Side-chain swaps in a nanobody designed against an XRE family regulator

The target was an XRE family transcriptional regulator from Propionibacterium, or possibly one domain of it.

Target sequence: MRYCLPSEGALMGGGPDLRLVSPSALAAYMSYRGLSVRELAAKTGVNRSTIGHLRSGKRSGCEPRAAKRISKALDVPCEALFVDLNAQRVARKNARHEAA

Starting nanobody, numbered sequentially along the chain: QVQLQESGGGLVQPGGSLRLSCAASGSSLSLVATGWYRQDPGKGRELVALIYSEGNIYYAGSVKGRFTISRDNAKNTVYLEMSSLKPEDTAVYYCNALYQDSSGRAQEFWGQGTQVTVSS

Modelled complex:
Amino acid sequence: MRYCLPSEGALMGGGPDLRLVSPSALAAYMSYRGLSVRELAAKTGVNRSTIGHLRSGKRSGCEPRAAKRISKALDVPCEALFVDLNAQRVARKNARHEAA
Amino acid sequence: QVQLQESGGGLVQPGGSLRLSCAASGSSLSLVATGWYRQDPGKGRELVALIYSEGNIYYAGSVKGRFTISRDNAKNTVYLEMSSLKPEDTAVYYCNALYQDSSGRAQEFWGQGTQVTVSS
């Protein structure tokens, strides 16, 4: 299991390390928890436009610290909402192996 | 609106297997995610496994490699195949589903729970 760790920026590069699994799930969890984009941004310290773009699907990438804060605010394990891009590549390979 | 009915719990020995089923009925709502939580007496519920409508799957670290979640879309049924069961897996297992209507309003539904007991 991979944790949503803080970005190690200098070592891993400057871009997001995690990908939102499902924009519809994010939207649904936000709706169920009663959190607007603005309220989630305030609660997490994550930029409002970042949250809005994640929810709409315009953006899928997310830095580990932001992903951890969003997941905590929604009371959902971080790995349930965000996957490591490398871990997703490995999981797809394993799924093809099982289907074969 | 949505009703979730679990089945398949019971008493098994360590190392045994069980298959939990959860049948959903009665709604035009769109499924977002469905899966299983479990709860020990006096503790909070723990997310065990989740399958998204897009097909992505989450497992808690404590069950990864031993449990398999799957969904039969035609039957609106989610399954949890549990193998290599340990006493620590003893809990009430709850089916959970998150649905969304056309306006984006979300609703969460729970089953009544099914007891799984792993004891020698």
């Amino acid at each position: 299991m991979r944790y949503c760790l803080p970005s190690e920026g200098a070592l891993m590069g400057g871009g997001p390390d995690l990908r939102l699994v499902s924009p519809s799930a994010l939207a649904a969890y936000m709706s169920y928890r009663g959190l607007s984009v603005r309220e989630l941004a305030a609660k997490t310290g994550v930029n409002r436009s970042t949250i809005g773009h994640l929810r709409s699907g315009k953006r899928s990438g997310c830095e580990p610290r932001a992903a951890k804060r969003i997941s905590k605010a929604l009371d959902v394990p971080c790995e349930a909402l965000f996957v490591d891009l490398n871990a997703q590549r490995v999981a797809r390979k394993n799924a093809r192996h099982e289907a074969a | 609106q949505v009703q979730l009915q679990e089945s398949g719990g019971g008493l098994v020995q360590p190392g045994g297997s069980l298959r939990l089923s959860c049948a959903a009925s009665g709604s035009s709502l769109s499924l977002v995610a469905t899966g299983w939580y479990r709860q020990d007496p006096g503790k909070g519920r723990e997310l065990v496994a989740l399958i998204y409508s897009e097909g992505n799957i989450y497992y808690a670290g404590s069950v990864k490699g031993r449990f398999t979640i799957s969904r039969d879309n035609a039957k609106n049924t989610v399954y949890l195949e549990m193998s290599s069961l340990k006493p620590e897996d003893t809990a009430v297992y709850y089916c959970n589903a998150l649905y969304q209507d056309s306006s984006g309003r979300a609703q969460e539904f729970w089953g009544q729970g099914t007891q799984v007991t792993v004891s020698s």

No experiment stands behind the structures or binding outcomes described here; all were computed.

The first round made the swap Y58W in the binder's CDR2, where the tyrosine lay against target residues P77, E79 and A80. For the Y58W variant, the predicted affinity held steady. The tryptophan touched the same residues, suggesting that the patch had room for a larger ring but offered it nothing extra. The starting design remained the running best.

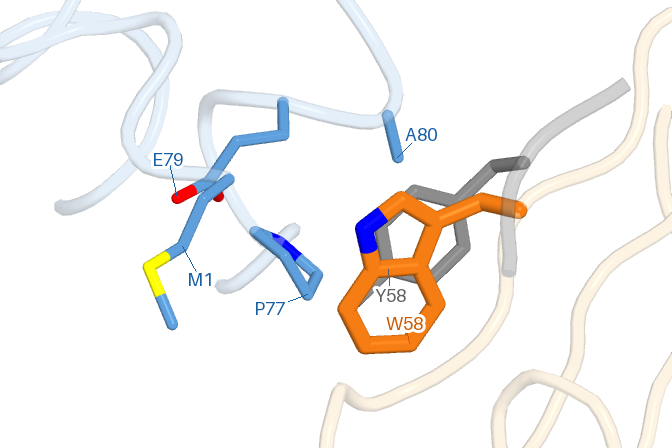
Y58W beside target residues P77, E79 and A80, with the old side chain gray, the new one orange and the target's residues blue. Each close-up shows one of several predicted models, with close polar atoms joined by dashes; only those that persist from model to model count as bonds in the text.

Round two introduced G104R in CDR3, at a glycine that only grazed the target's S31. According to the prediction, this made the binder no better or worse at holding the target. The arginine also just brushed S31, so its long, charged side chain apparently found no partner. The swap was not kept.

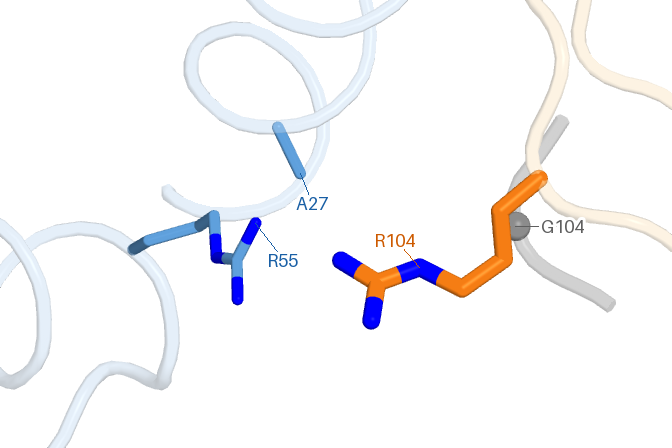
G104R with target residues A27 and R55.

Round three combined Y58S with L98R. The binder's Y58 had covered the target's P77, E79 and A80, while L98, in CDR3, rested against A28 and Y29 of a target helix. The result was a large loss of predicted affinity, and both swaps were dropped. The variant could not be placed reliably on the target, so its contacts were unknown. Serine would have removed most of the side chain at 58, and arginine would have brought a charge into a nonpolar contact, but their effects could not be separated.

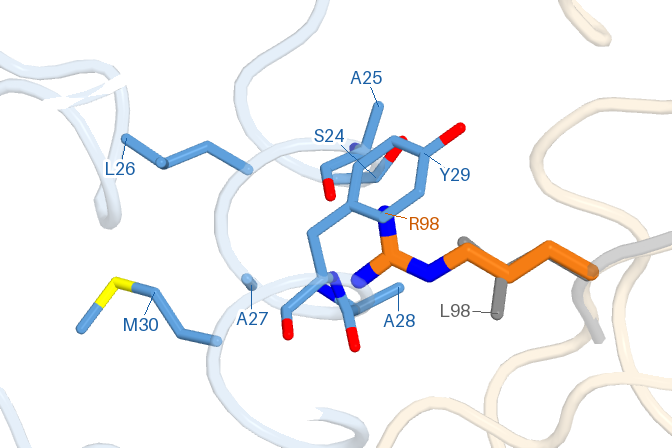
L98R, with the variant laid onto the earlier design's pose near target residues A25, A28 and Y29.

Round four paired Y58I, at the same CDR2 site, with A106Y in CDR3. The binder's A106 had nestled against the target's A28 and Y32 and made a backbone hydrogen bond to S31. For this variant, the computed affinity declined. The binder shifted: I58 now met the target's V21 and V83, and Y106 met A27 and A28, without the bond to S31. The binder's L47 and L50 picked up the target's E79 and A80, respectively. A tyrosine may have been too bulky for the alanine's place, although the loss of the ring at 58 could also have mattered. Neither swap was kept.

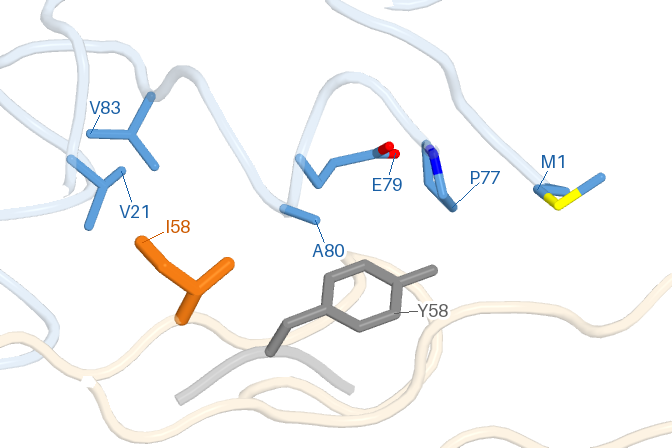
Y58I among target residues V21, P77, E79, A80 and V83.

Round five tested Y52F in CDR2. This tyrosine touched the target's V21, S22, A25 and A80 and hydrogen-bonded to the backbone of A80. In the prediction, the binder held the target about as well as before. Phenylalanine, which lacks the hydroxyl, stayed against V21, S22 and A25 but lost its hold on A80. The hydrogen bond therefore seemed to be worth little, perhaps because such bonds merely replace those made with water. The running best was unchanged.

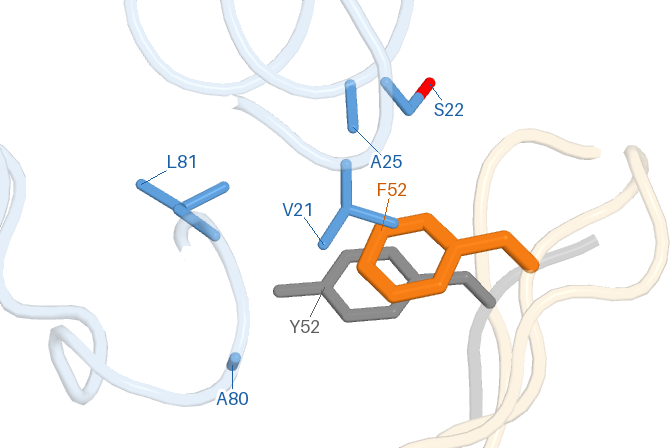
Y52F with target residues V21, S22, A25, A80 and L81.

Round six made G104A, again at the CDR3 glycine that skimmed the target's S31. The variant was level with the running best in predicted affinity and was not carried forward. The alanine formed a backbone hydrogen bond to S31, with no evident benefit. Taken with the arginine result, this suggested that the side chain at 104 mattered little.

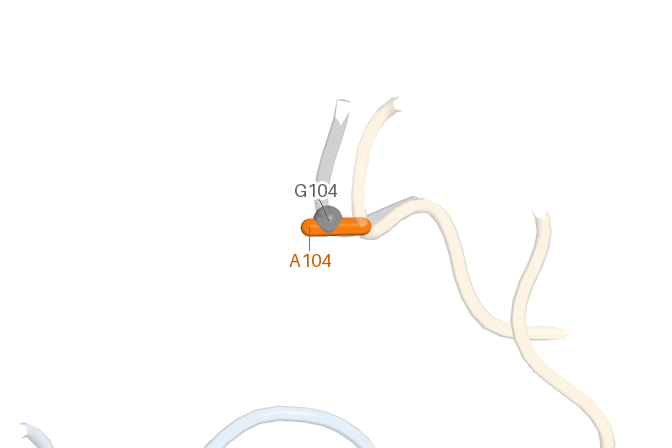
G104A, with no target residue close enough to be drawn.

Round seven introduced E108M in CDR3, where the glutamate lay against the target's Y32 and hydrogen-bonded to it. For the E108M variant, the predicted affinity improved greatly. Methionine gave up the hydrogen bond and contacted both Y29 and Y32 of the target. Nearby, the binder's Q100 gained contact with the target's A28, and its A106 settled against S31. A carboxylate is costly to strip of water, whereas methionine is flexible and sits well against aromatic rings, which probably made it a better match for this face of the helix. The E108M design became the running best.

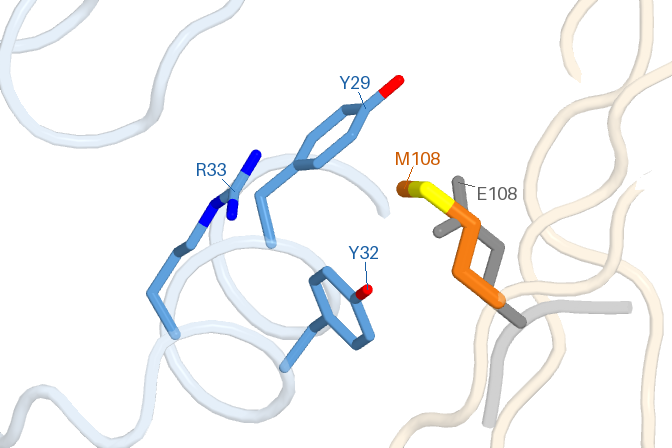
E108M beside target residues Y29, Y32 and R33.

Round eight tried Y58R on that design, in which the binder's Y58 touched the target's E79 and A80. According to the prediction, the swap neither strengthened nor weakened the binder's hold. The arginine reached across the target's V21, A80 and V83 and hydrogen-bonded to the backbone of E79. The framework joined in as well, with the binder's Y37 meeting P77 and its L47 meeting E79 and A80. Arginine's long stem and flat tip may have substituted for the ring, but the added contacts brought no net advantage, and Y58 stayed.

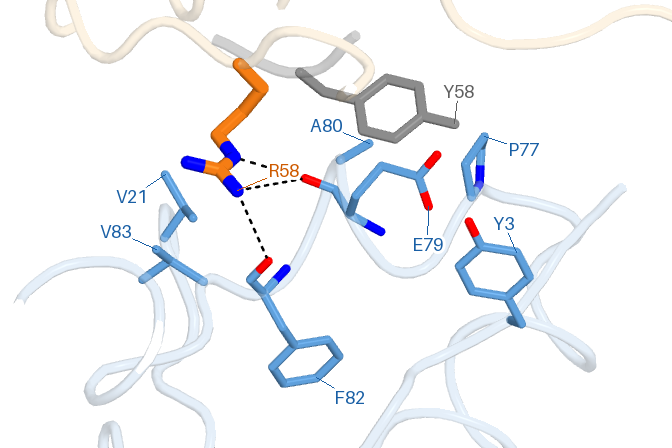
Y58R among target residues V21, P77, E79, A80 and V83.

Round nine applied Y52F with M108 now in place. The binder's Y52 lay against the target's V21, S22 and A25 and still bonded to the backbone of A80. The outcome was parity in predicted affinity. The phenylalanine touched V21, A25, A80 and L81, a wholly nonpolar set of target residues. Elsewhere, the binder's L98 gained the target's Y32 and its M108 lost Y29. The hydroxyl again appeared dispensable, but the running best did not change.

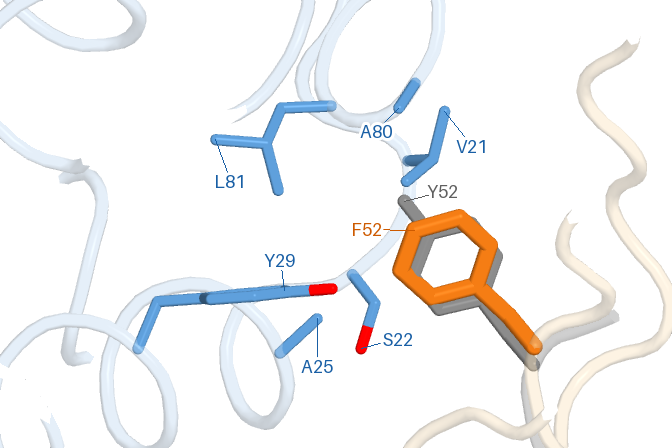
Y52F with target residues V21, S22, A25, Y29, A80 and L81.

Round ten made two swaps in CDR1, V32I and T34S. The binder's V32 sat against the target's A25 and A28, while T34 had no lasting contact with the target. For this variant, the modelled affinity stayed about the same. The isoleucine kept both alanines and extended to the target's S24, S34 made no steady contact, and the binder's E54 lost its hydrogen bond to S24. These conservative changes seemed to be tolerated, or to offset each other, and neither was adopted.

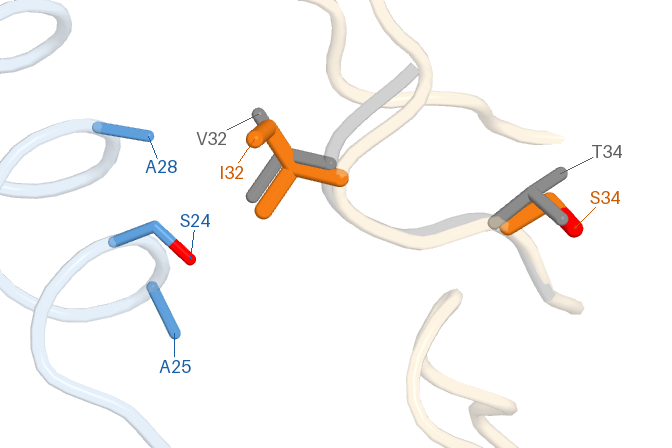
V32I and T34S near target residues S24, A25 and A28.

Round eleven combined Y52F with E54D, both in CDR2. The binder's Y52 had its contacts with the target's V21, S22, A25 and A80, and E54 hydrogen-bonded to S22 and S24 at the start of the target helix. According to the prediction, the pair made the binder much worse at holding the target. F52 touched only A25 and A80, D54 merely grazed V21 and S22, and the binder's L98 gained the target's Y32. Since Y52F alone had been neutral, suspicion fell on the aspartate, or on the combination. Being one carbon shorter than glutamate, it may have left a charge near the surface without hydrogen-bond partners. Both swaps were discarded.

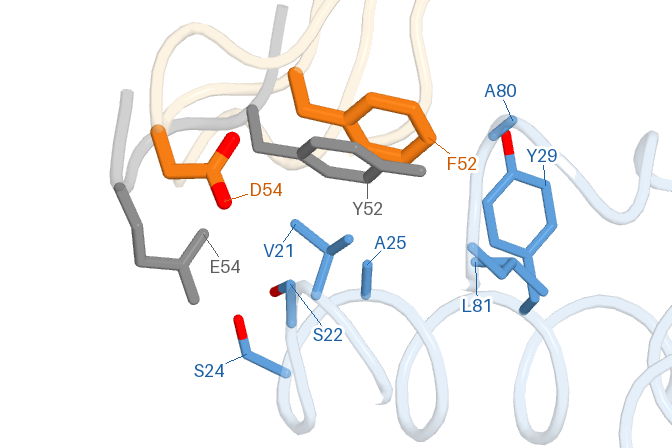
Y52F and E54D with target residues V21, S22, S24, A25 and A80.

Round twelve paired E54D with M108E, which restored the original CDR3 residue. The binder's E54 had bonded to the target's S22 and S24, and M108 had spanned Y29 and Y32. Predicted affinity fell sharply, and the running best stood. D54 again only brushed V21 and S22, E108 touched just Y32, and the binder's A106 no longer rested against S31. Undoing round seven could have accounted for the decline by itself, so the aspartate's share remained uncertain.

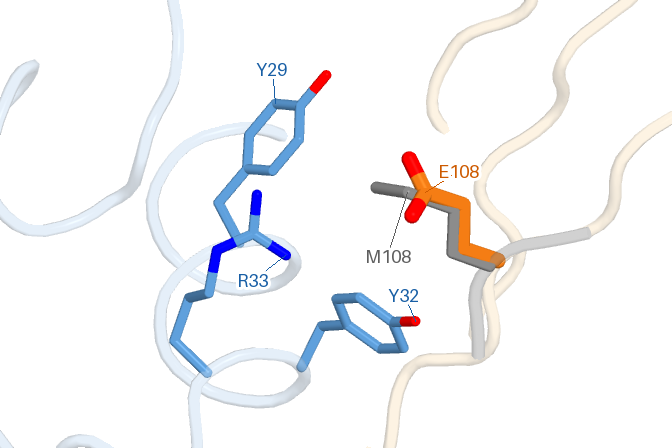
M108E beside target residues Y29, Y32 and R33.

Round thirteen placed leucine at two sites, Y52L and A106L. The binder's Y52 had met the target's V21, S22, A25 and A80, while A106 fitted against A28, S31 and Y32, with a backbone bond to S31. For this variant, the computed affinity declined steeply. No dependable binding arrangement emerged, and the swaps were abandoned. As in round four, a larger residue at 106 accompanied a loss, consistent with little room against the helix, although neither round changed that position alone.

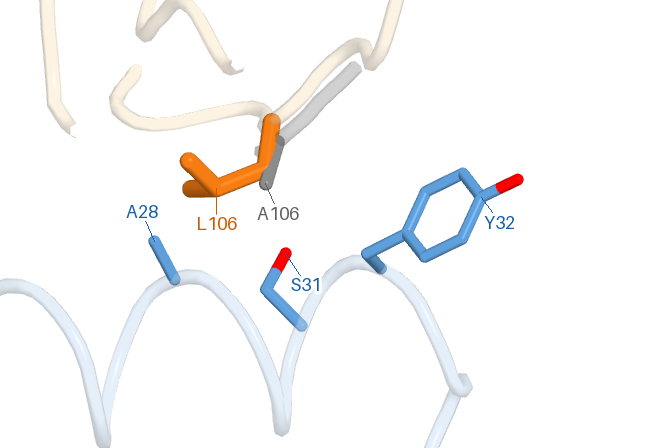
A106L, with the variant laid onto the earlier design's pose beside target residues A28, S31 and Y32.

Round fourteen tested E54P, replacing the glutamate that bonded to the target's S22 and S24. The prediction left the binder no better or worse at holding the target. Proline made no steady contact, while the binder's L98 gained the target's Y32 and its M108 lost Y29. The serine hydrogen bonds were evidently not essential, so their loss alone could not explain the aspartate variants. An unpartnered charge may have been more costly than no charge at all. E54 was retained.

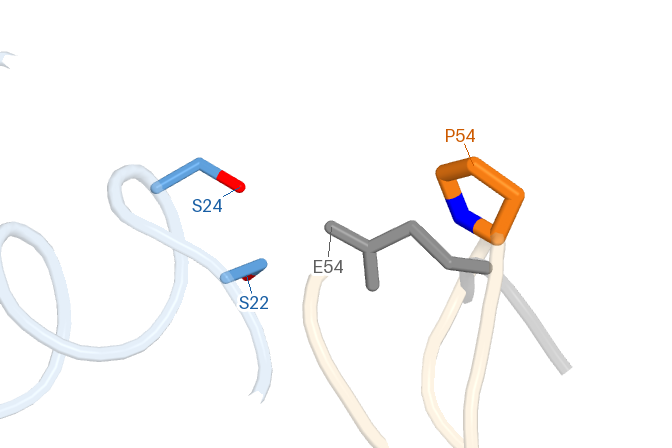
E54P near target residues S22 and S24.

Round fifteen combined Y52L with M108Y. The binder's Y52 had touched the target's V21, S22 and A25 and bonded to the backbone of A80, and M108 had lain against Y29 and Y32. The variant showed a gain in predicted affinity and became the running best, carrying both swaps forward. L52 touched only A25 and Y108 only Y32, and the binder's A106 lost its side contact with S31. However, the binder's N56 now hydrogen-bonded to the target backbone at E79 and A80, and its Y58 reached P77. The smaller leucine may have let CDR2 settle closer, while tyrosine offered the target's Y32 an aromatic partner, but neither swap could be credited alone. The result also made A106L the likelier cause of the loss in round thirteen.

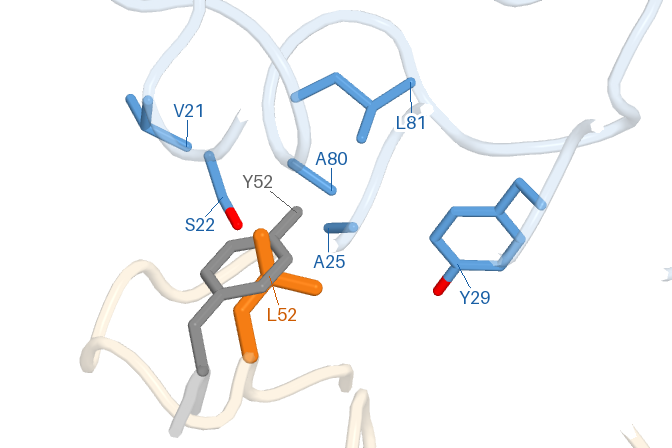
Y52L with target residues V21, S22, A25, Y29, A80 and L81.

Round sixteen made Y58H, where the binder's tyrosine now covered the target's P77 and A80. For the Y58H variant, the predicted affinity dropped greatly, and the swap was rejected. Histidine kept P77 but lost A80. Its smaller, more polar ring probably covered the patch less well than tyrosine, tryptophan or the long arginine had, although the latter two were tested with Y52 still present.

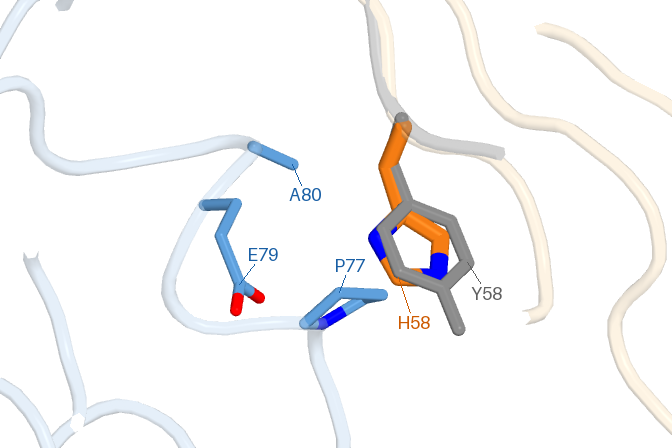
Y58H beside target residues P77, E79 and A80.

The best design overall was that of round fifteen, which differed from the start by Y52L and E108Y. It was predicted to bind far better than the starting nanobody, and its interface was modelled with confidence.

Final sequence: QVQLQESGGGLVQPGGSLRLSCAASGSSLSLVATGWYRQDPGKGRELVALILSEGNIYYAGSVKGRFTISRDNAKNTVYLEMSSLKPEDTAVYYCNALYQDSSGRAQYFWGQGTQVTVSS

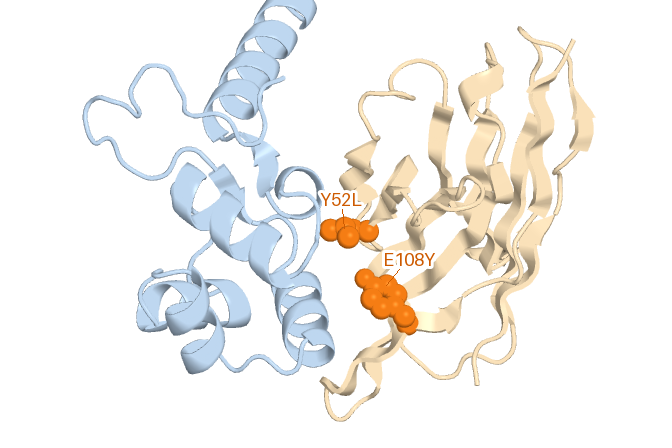
The whole final complex, with the target pale blue, the binder pale orange and the side chains that differ from the start as orange spheres.

The predictions favored a binder that covered two neighboring surfaces of this target. The first was the helix face formed by A25, A28, Y29, S31 and Y32. It suited nonpolar side chains at binder positions 32 and 98, a small residue such as alanine at 106, whose backbone bonded to S31, and above all methionine or tyrosine in place of glutamate at 108. The second comprised the target's V21, P77, E79 and A80. It suited a large side chain at binder position 58, with tyrosine the safest choice, and a nonpolar or aromatic one at 52, where leucine did well alongside Y108 and left N56 bonding to the target backbone.

The predictions argued against glutamate at 108 and histidine at 58. Less certainly, because these swaps came only in pairs, they also argued against serine or isoleucine at 58, arginine at 98, bulk at 106 and aspartate at 54. Position 104 was permissive, and individual hydrogen bonds from positions 52, 54 and 108 could be given up, so well-fitted nonpolar contact appeared to matter more than any one of them.